Small side chains, aromatic rings and an acidic ridge: refining a two-helix minibinder against Nep1

The target is the ribosomal RNA small subunit methyltransferase Nep1 from the TACK group of archaea, an enzyme that modifies ribosomal RNA; the chain used here may be only one domain of it. The site poses a mixed chemical problem. Greasy leucine, methionine, valine and proline side chains offer a surface that wants to be covered, but glutamates and an aspartate stand among them, with histidine and arginine close by. A binder must bury the greasy part without leaving the charged groups unsatisfied or facing a like charge. In this document, structures and binding effects alike are computed inferences, not measurements.

Target sequence: MEVNYQSKSKAMIEMIYLFIVEASLEIVPKELWRERSVINEARRRGRKPGEMLLNISKHYAALKKLGDLEKRGRPDISHLSLLTALDSPLNLMGKLRVYLHTRNGEIIHVDSEVNLPRNYERFEGLCVALLRDGHVPKEKPYLMEVVKGDLSTIVDRLRLNMLIALSAQGRTVDLPCFLRSALRTPKLGFMVGGFQRGGFSPKTASLADDTIRLSSYPLSSHVAICKILHETEEVLESGSRAS

The binder is a minibinder of 71 residues that meets this surface with its second and third helices.

Starting binder sequence: MRRLRRLSSSSRRYYASELYLNSLIRSLNDSDDDDDDDDGDALRREIDEAYDITREAQREHLARLRRAFFS

A model of the two together, with the target as the first chain:
């Protein structure tokens, strides 16, 4: 019957989940392989079109034919977002789980111990192998793996107590106060966009229990990740002292 | 005074350093690759220094966070 009243002063969080959603990360689509900008880059680099990521800075003319420039051709956003998450102290403690959800619907589990290249071209090669083979490295154990199911299925399987979307369209909150409440549950998720402009699709947005804004200014994805992880770690650190 | 602010938030020190490092990485990835550019070499040296600073801040914050989380 006796509850441990000393433990009431501590956060009850056990695991934090970060979803980088609708990410602008894809291999150059086959329909663009004959485009001049794609062929020129492929020849310059000694690669095939299917061995390159779609990149607006290099394939702009080809990408214009596809449309959706707000959510395509920016694999650098996923690169910086993943580096930020994987380098975080929460991740190094084993308290962060990272998922990437591409705009094409792939769900990628990113192991906390993956050594993600800071060099963009090496990151590109890693992502091409991942998207082609469904995993990296080629042999188990896999450090990045395309998992079965759509985003809603994966979110459901994790049985999160709360999933919070981070969006400029969200409501303003007292962030330390908000996080003190949210961290009283075992499994807390954050969603951040992996795209350059626009908002979450309605399907993705519907997964969130709450949508909050971190700043009166628009934040790039990796900056939003920095801010939410920093504030979370501040709350966890102060909660152990204040209680 | 400046020392006191640093001691008050190891998380802030780490994440400020990480943001700076990532801004340099973005600049390198965005630069015109005219190869032997002195600006590119200076940027790479700055990235190396920022990485070392960030790694030190990371170790310090991680140690504090582990004590808070597991004690």
């Amino acid at each position: 019957m006796e509850v441990n009243y000393q433990s009431k002063s501590k956060a009850m969080i056990e695991m934090i989940y970060l979803f980088i959603v609708e990410a602008s990360l894809e291999i150059v689509p086959k329909e663009l392989w004959r485009e001049r900008s794609v062929i020129n880059e492929a020849r310059r680099r000694g690669r095939k079109p299917g061995e390159m990521l779609l990149n607006i800075s290099k394939h702009y003319a080809a990408l214009k034919k596809l449309g959706d420039l707000e959510k395509r051709g920016r694999p650098d956003i996923s690169h910086l977002s993943l580096l930020t998450a994987l380098d975080s102290p929460l991740n190094l403690m084993g308290k962060l789980r990272v998922y990437l959800h591409t705009r094409n619907g792939e769900i990628i589990h990113v192991d906390s111990e993956v050594n993600l290249p800071r060099n963009y071209e090496r990151f590109e090669g890693l992502c091409v192998a991942l998207l082609r083979d469904g995993h990296v490295p080629k042999e188990k154990p896999y450090l990045m793996e395309v998992v079965k199911g759509d985003l809603s299925t994966i979110v459901d399987r994790l049985r999160l107590n709360m999933l919070i979307a981070l969006s400029a369209q969200g409501r303003t909150v007292d962030l330390p106060c908000f996080l003190r409440s949210a961290l009283r549950t075992p499994k807390l998720g954050f969603m951040v966009g992996g795209f350059q402009r626009g908002g979450f699709s309605p399907k993705t947005a519907s997964l969130a229990d709450d949508t909050i804004r971190l700043s009166s200014y628009p934040l790039s994805s990796h900056v939003a990740i920095c801010k939410i992880l920093h504030e979370t770690e501040e709350v966890l650190e102060s909660g152990s002292r204040a209680s | 005074m400046r020392r006191l602010r640093r001691l008050s938030s190891s998380s802030r020190r780490y994440y400020a350093s990480e943001l700076y490092l990532n801004s340099l990485i973005r600049s390198l990835n965005d630069s015109d690759d005219d190869d032997d550019d002195d600006d590119g070499d200076a940027l790479r040296r700055e990235i190396d220094e920022a990485y070392d600073i960030t790694r030190e801040a990371q170790r310090e914050h991680l140690a504090r966070l582990r004590r808070a989380f597991f004690s």

On the second helix, the binder's Tyr14, Tyr15, Leu19 and Asn22 face the target; on the third, Gln58, His61, Leu62, Leu65 and Phe69 do. This design is the first template, and each round changes one or two residues of the current template.

The first round tests Ile25Leu/Arg66Glu. The expected consequence of the pair is preserved binding, about level with the template, which stays unchanged. On the second helix, Ile25 lies against the target's Arg118, and leucine makes only slight contact there. On the third, Arg66 hydrogen-bonds to the backbone of Leu92 and rests on Met93; glutamate keeps only the Met93 contact. The binder's Leu65 and Phe69 also lose some packing. The contacts do not show why these losses cost so little.

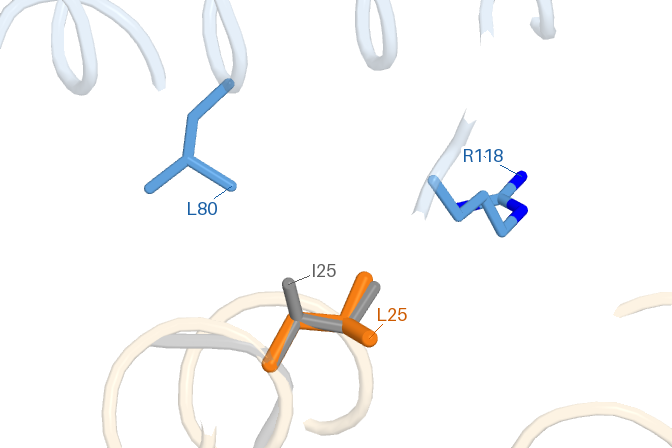
Ile25Leu, with the old side chain in gray, the new one in orange and the target's Leu80 and Arg118 in blue. Throughout, dashed lines are the polar contacts of just the one model drawn; the description keeps to bonds found in a majority of the models.

The next round tests Asp32Lys/His61Gln. Against the target, the pair is predicted to be favorable, and it becomes the new template. Residue 32 sits in a loop with no steady target contact before or after. On the third helix, His61 packs on the target's Pro89 and Glu233 and hydrogen-bonds to Glu233; Gln61 keeps the Pro89 contact and hydrogen-bonds to both Glu233 and Glu237. An uncharged polar side chain plausibly suits this acidic pair, although the round does not separate the two mutations.

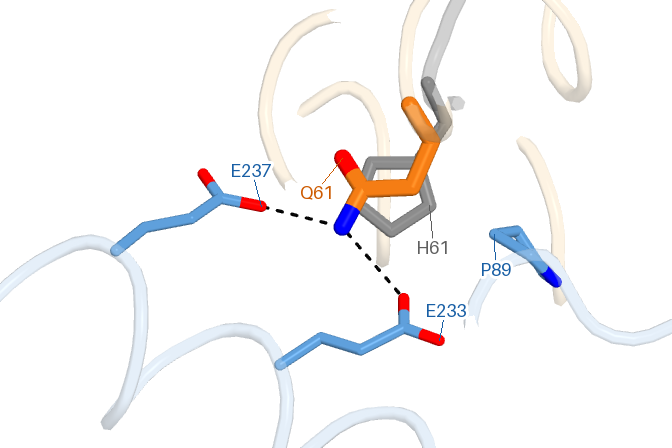
His61Gln beside the target's Pro89, Glu233 and Glu237.

The next round tests Tyr15Ile/Ile25Phe. Seemingly, the double variant's affinity for the target is far lower than the template's, so the template stands. Tyr15, on the second helix, packs on the target's Ser88, Cys226, Leu229 and His230, and both packs on and hydrogen-bonds to Glu233. Ile25 only grazes Arg118. The variant has no reliable predicted pose, so its new contacts cannot be read. Isoleucine cannot replace tyrosine's hydroxyl or its ring, which may matter here, but Ile25Phe could share the blame.

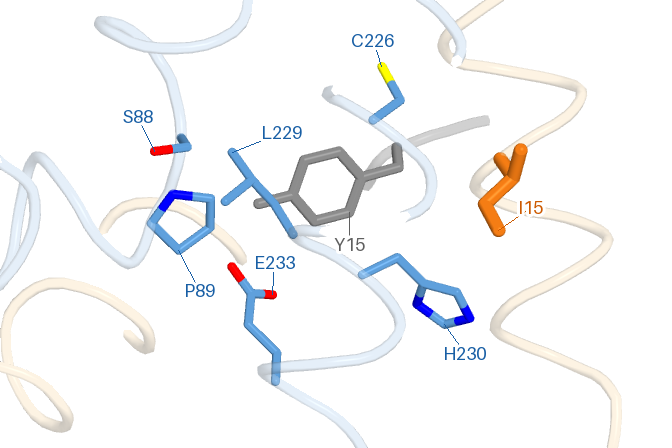
Tyr15Ile laid onto the earlier design's pose, with the target's Ser88, Pro89, Cys226, Leu229, His230 and Glu233.

The next round tests Arg12Asp. The predicted consequence is greatly weakened binding, and the template is kept. Arg12, on the second helix, makes only light contact with the target's His230, and so does aspartate. Elsewhere, Tyr15 loses its packing on Ser88 and Asn22 its hydrogen bond to Arg118. A likely reason is charge: the mutation replaces a positive group with a negative one near an acidic stretch of the target.

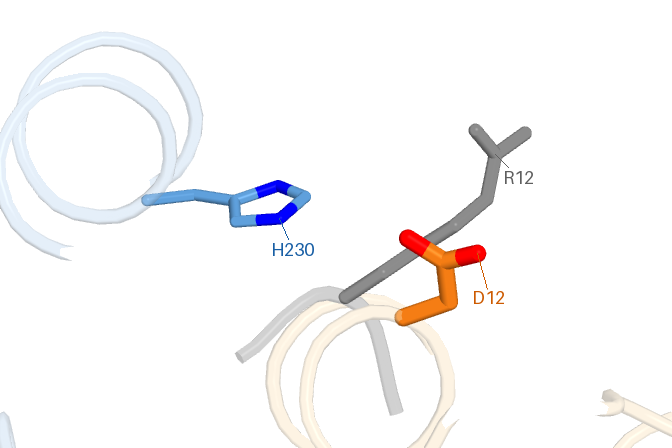
Arg12Asp near the target's His230.

The next round tests Ser9Gln/Gln58Glu. Against the target, this pair is predicted to be strongly unfavorable, and the template does not change. Ser9, in the loop before the second helix, hydrogen-bonds to the target's Glu234. Gln58, on the third helix, hydrogen-bonds to the backbone of Asp87 and packs on Leu92. The variant's pose is too uncertain to interpret. A negative charge at position 58 would probably sit poorly near Asp87, but the effect of Ser9Gln is not separated from it.

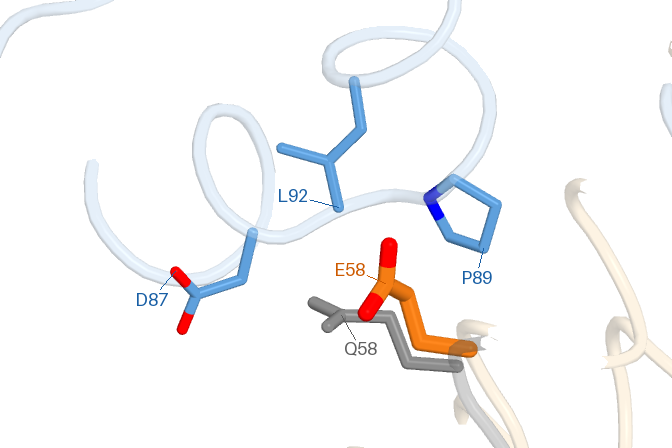
Gln58Glu laid onto the earlier design's pose, with the target's Asp87, Pro89 and Leu92.

The next round tests Leu21Glu. Seemingly, this variant's affinity for the target is far lower than the template's, and the template remains. Leu21 is on the second helix but has no steady contact with the target, and the glutamate variant yields no dependable pose. The interface therefore does not explain the result. Leucine may instead support the binder's own fold, where a charge would be unwelcome.

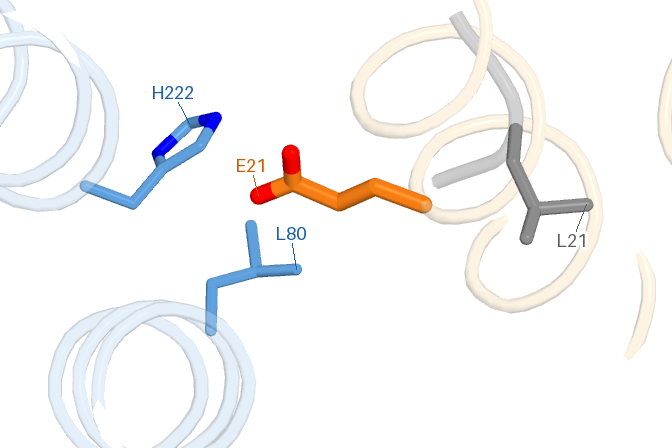
Leu21Glu laid onto the earlier design's pose, with the target's Leu80 and His222.

The next round tests Arg12Val/Tyr14Asp. The modelled consequence is greatly weakened binding, so the template is retained. Arg12 again only brushes His230. Tyr14, also on the second helix, packs on the target's Pro89 and hydrogen-bonds to the backbone of Asp87. With no trustworthy pose for the variant, the replacements' contacts are unknown. Aspartate would give up the aromatic ring and bring a negative charge near Asp87, a plausible cause, though Arg12Val may contribute.

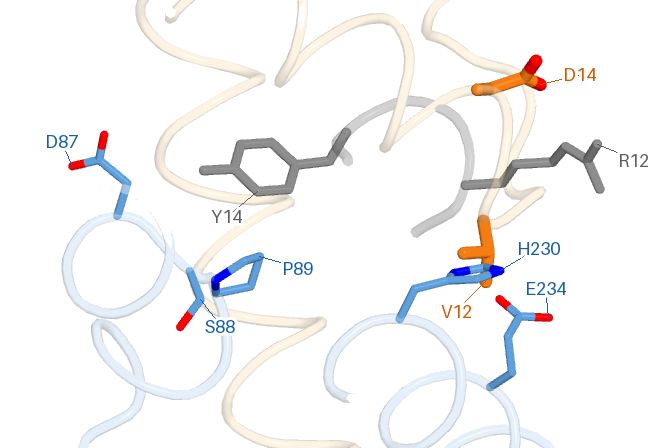
Arg12Val and Tyr14Asp laid onto the earlier design's pose, with the target's Asp87, Ser88, Pro89, His230 and Glu234.

The next round tests Ala68Gln. Against the target, it is predicted to be strongly unfavorable, and the template stays in place. Ala68, near the end of the third helix, lightly touches the target's Leu236, Glu237 and Ser240. The glutamine variant has no clear predicted pose. The simplest inference concerns size: the longer side chain may not fit where alanine does.

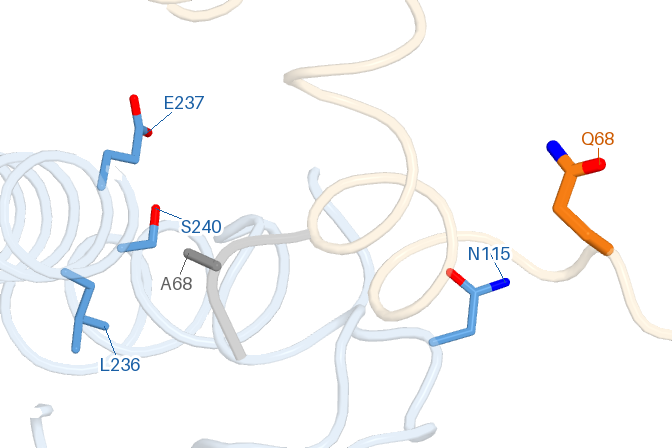
Ala68Gln laid onto the earlier design's pose, with the target's Asn115, Leu236, Glu237 and Ser240.

The next round tests Arg55Trp/Ser71Gln. Seemingly, the double variant's affinity for the target is far lower than the template's, which is kept. Arg55, on the third helix, has no steady target contact, and Ser71, at the chain's end, only skims Lys10 and Ser240. The variant's pose is unresolved. These contacts do not explain so large a predicted loss, nor show which mutation causes it.

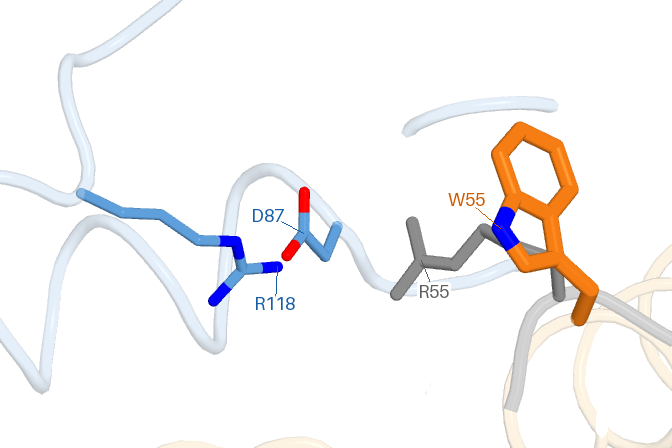
Arg55Trp laid onto the earlier design's pose, with the target's Asp87 and Arg118.

The next round tests Glu18Ile. The predicted consequence is strengthened binding, and this variant becomes the template. Glu18, on the second helix, forms a salt bridge with the target's Arg118 but also lies close to the like-charged Asp87. Ile18 has only light contact with Asp87 and Cys226. Nearby, Asn22 exchanges its hydrogen bond to Arg118 for contacts with His222, and Ile25 now packs on Leu80. Removing the repulsion from Asp87 may outweigh losing the salt bridge.

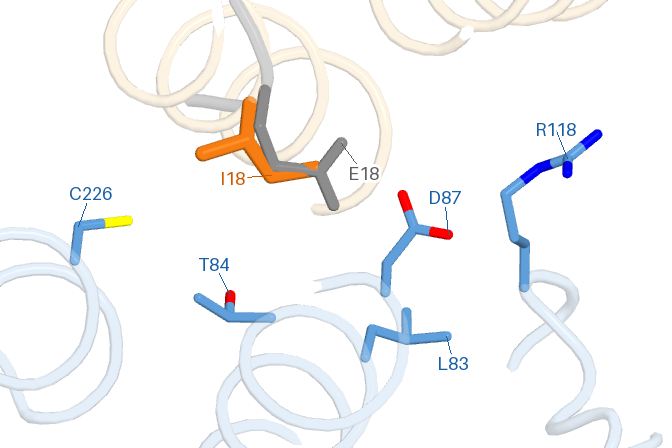
Glu18Ile among the target's Leu83, Thr84, Asp87, Arg118 and Cys226.

The next round tests Ser11His. Against the target, it is predicted to be strongly unfavorable, leaving the template as it was. Ser11, at the start of the second helix, hydrogen-bonds to the target's His230 and Glu233. His11 packs on His230 and Glu234 but makes neither hydrogen bond. Ser9 also loses its hydrogen bond to Glu234, and Gln61 its bond to Glu237. The larger ring probably disturbs a close-fitting polar network.

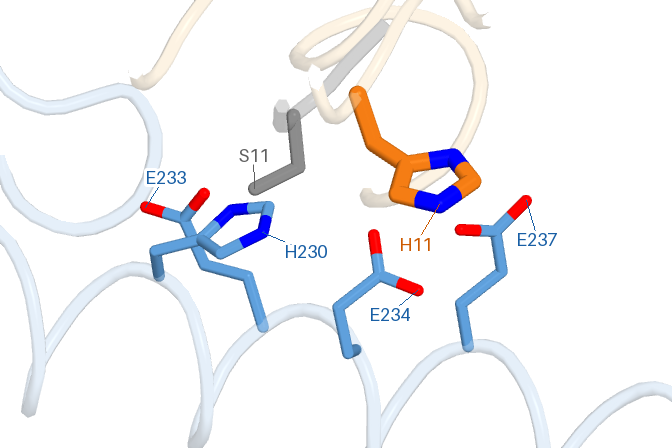
Ser11His beside the target's His230, Glu233, Glu234 and Glu237.

The next round tests Ala68His. Seemingly, this variant's affinity for the target is lower than the template's, a plain drop, and the template holds. Ala68 packs on the target's Glu237. His68 packs on Glu237 and Ser240, and hydrogen-bonds to Ser240 through both its side chain and its backbone. Leu65, however, loses its packing on Leu90. The added contacts do not explain the drop; the extra bulk may disturb the neighboring fit.

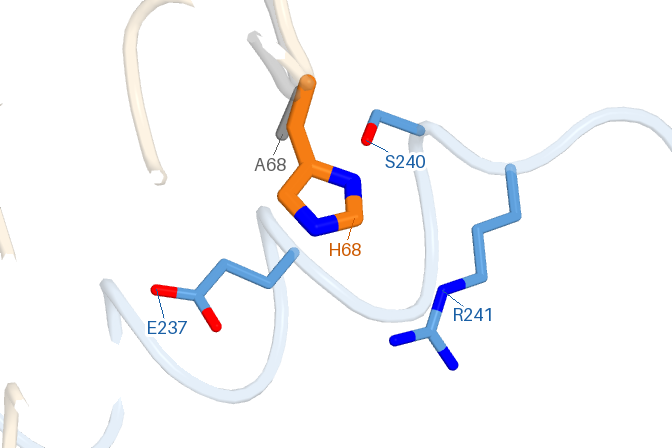
Ala68His beside the target's Glu237, Ser240 and Arg241.

The next round tests Asn29Val/Leu62Phe. The computed consequence is greatly weakened binding, and the template is unchanged. On the second helix, residue 29 packs on the target's Tyr120 before and after. On the third, residue 62 packs on Leu92 and Met93 in both forms. Tyr14 and Asp33 even gain contacts, while Ala68 loses its packing on Glu237. This tally does not account for the result, and the two mutations cannot be separated.

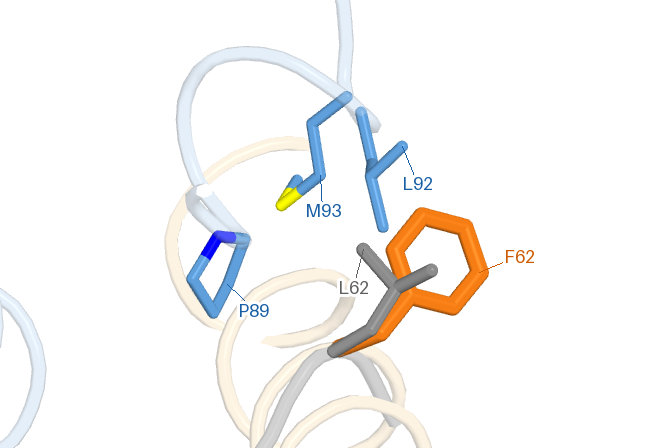
Leu62Phe beside the target's Pro89, Leu92 and Met93.

The next round tests Arg64Thr/Leu65Tyr. Against the target, the pair is predicted to be strongly unfavorable, so the template carries on. Both residues are on the third helix. Arg64 forms a salt bridge with the target's Glu237, while Leu65 packs on Pro89, Leu90, Met93, Glu233 and Glu237. The variant's pose is not reliable. Threonine cannot supply arginine's positive charge, one plausible cause, but the share due to Leu65Tyr is unknown.

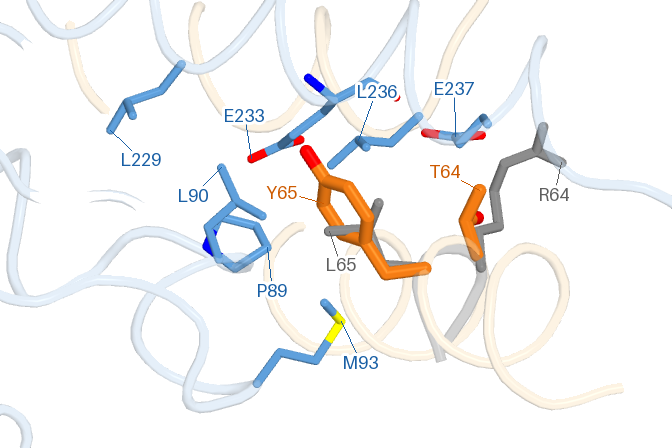
Arg64Thr and Leu65Tyr laid onto the earlier design's pose, with the target's Pro89, Leu90, Met93, Leu229, Glu233, Leu236 and Glu237.

The next round tests Gln61Met/Leu65His. Seemingly, the double variant's affinity for the target is far lower than the template's, and the template is kept. Gln61 packs on the target's Pro89 and Glu233 and hydrogen-bonds to Glu233 and Glu237; Leu65 covers the greasy patch beside it. No sound pose emerges for the variant. Methionine lacks glutamine's polar amide and histidine is more polar than leucine, so either change could plausibly hurt.

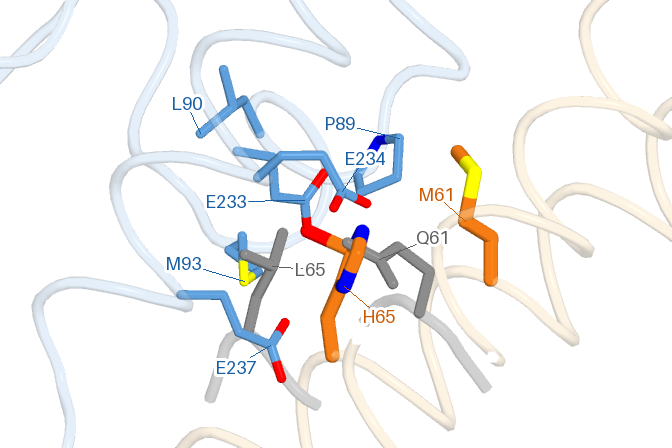
Gln61Met and Leu65His with the target's Pro89, Leu90, Met93, Glu233, Glu234 and Glu237.

The next round tests Gln61Ala. The expected consequence is greatly weakened binding, and the template stays. Alanine barely reaches the target's Pro89 and loses the hydrogen bonds to Glu233 and Glu237. Leu62 gains packing on Pro89, while Ser9 loses its hydrogen bond to Glu234. Because this mutation stands alone, it ties the predicted loss to position 61, probably through the missing polar group.

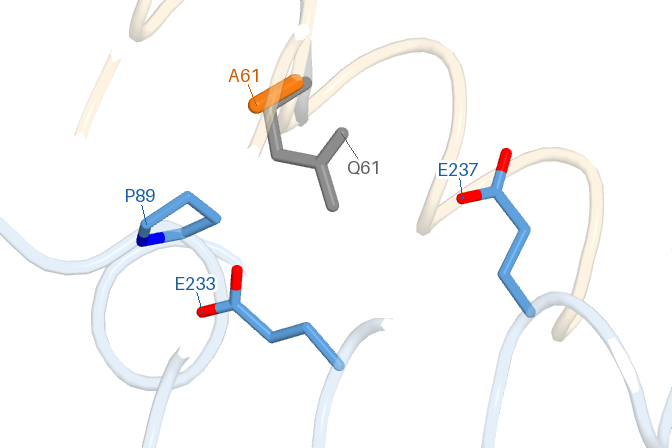
Gln61Ala beside the target's Pro89, Glu233 and Glu237.

The next round tests Tyr14Phe. Against the target, it is predicted to be favorable, and the variant becomes the template. Tyr14 hydrogen-bonds to the backbone of Asp87 and packs on Ser88 and Pro89. Phe14 gives up that hydrogen bond but packs on Asp87, Ser88 and Pro89. Arg26 also loses a hydrogen bond to His222. At this position, the aromatic ring seems to matter more than the hydroxyl.

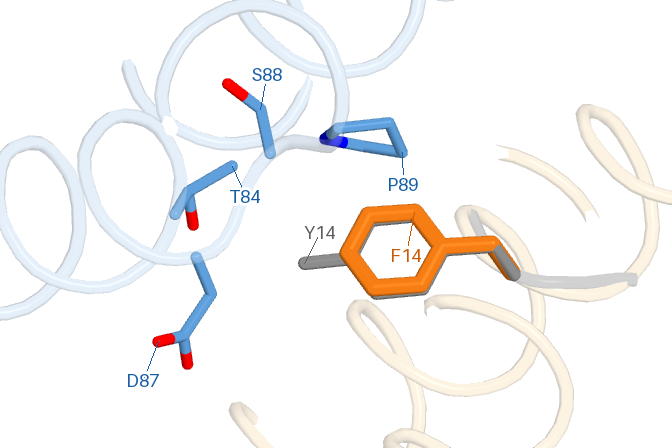
Tyr14Phe beside the target's Thr84, Asp87, Ser88 and Pro89.

The best design overall is this last template, which carries Tyr14Phe, Glu18Ile, Asp32Lys and His61Gln. It is predicted to bind far better than the starting design.

Final binder sequence: MRRLRRLSSSSRRFYASILYLNSLIRSLNDSKDDDDDDDGDALRREIDEAYDITREAQREQLARLRRAFFS

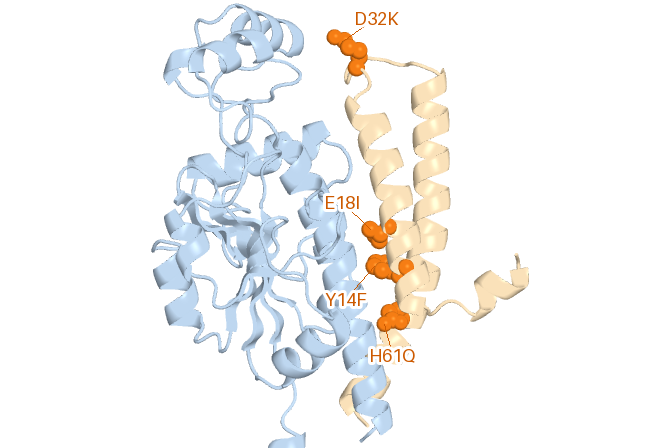
The whole final complex, with the target in pale blue, the binder in pale orange and the side chains that differ from the start shown as orange spheres.

For this target, the predictions favor a binder that covers the greasy surface while answering the acidic ridge with polar or positive groups. Position 61 wants a side chain that can hydrogen-bond to the target's Glu233 and Glu237: glutamine serves, and alanine alone is costly. Position 11 favors a small hydroxyl over a histidine ring. Position 14 wants an aromatic ring, with phenylalanine preferred to tyrosine, and position 18 favors greasy isoleucine over glutamate, which sits too near Asp87. Position 12 should not become aspartate, and position 68 is best left as small alanine, since both larger replacements are predicted to weaken binding.

Other lessons are less certain because mutations came together. Tyr15, Gln58, Arg64 and Leu65 make extensive or specific contacts and look worth keeping, but no round isolates them. Leu21 also seems worth keeping, although it has no steady target contact. Leu19 and Phe69 cover greasy parts of the target and were never varied. Above all, the predictions advise against adding negative charge near Asp87 or the glutamates, and against judging a mutation by its number of contacts: Ala68His gains several and still fares worse.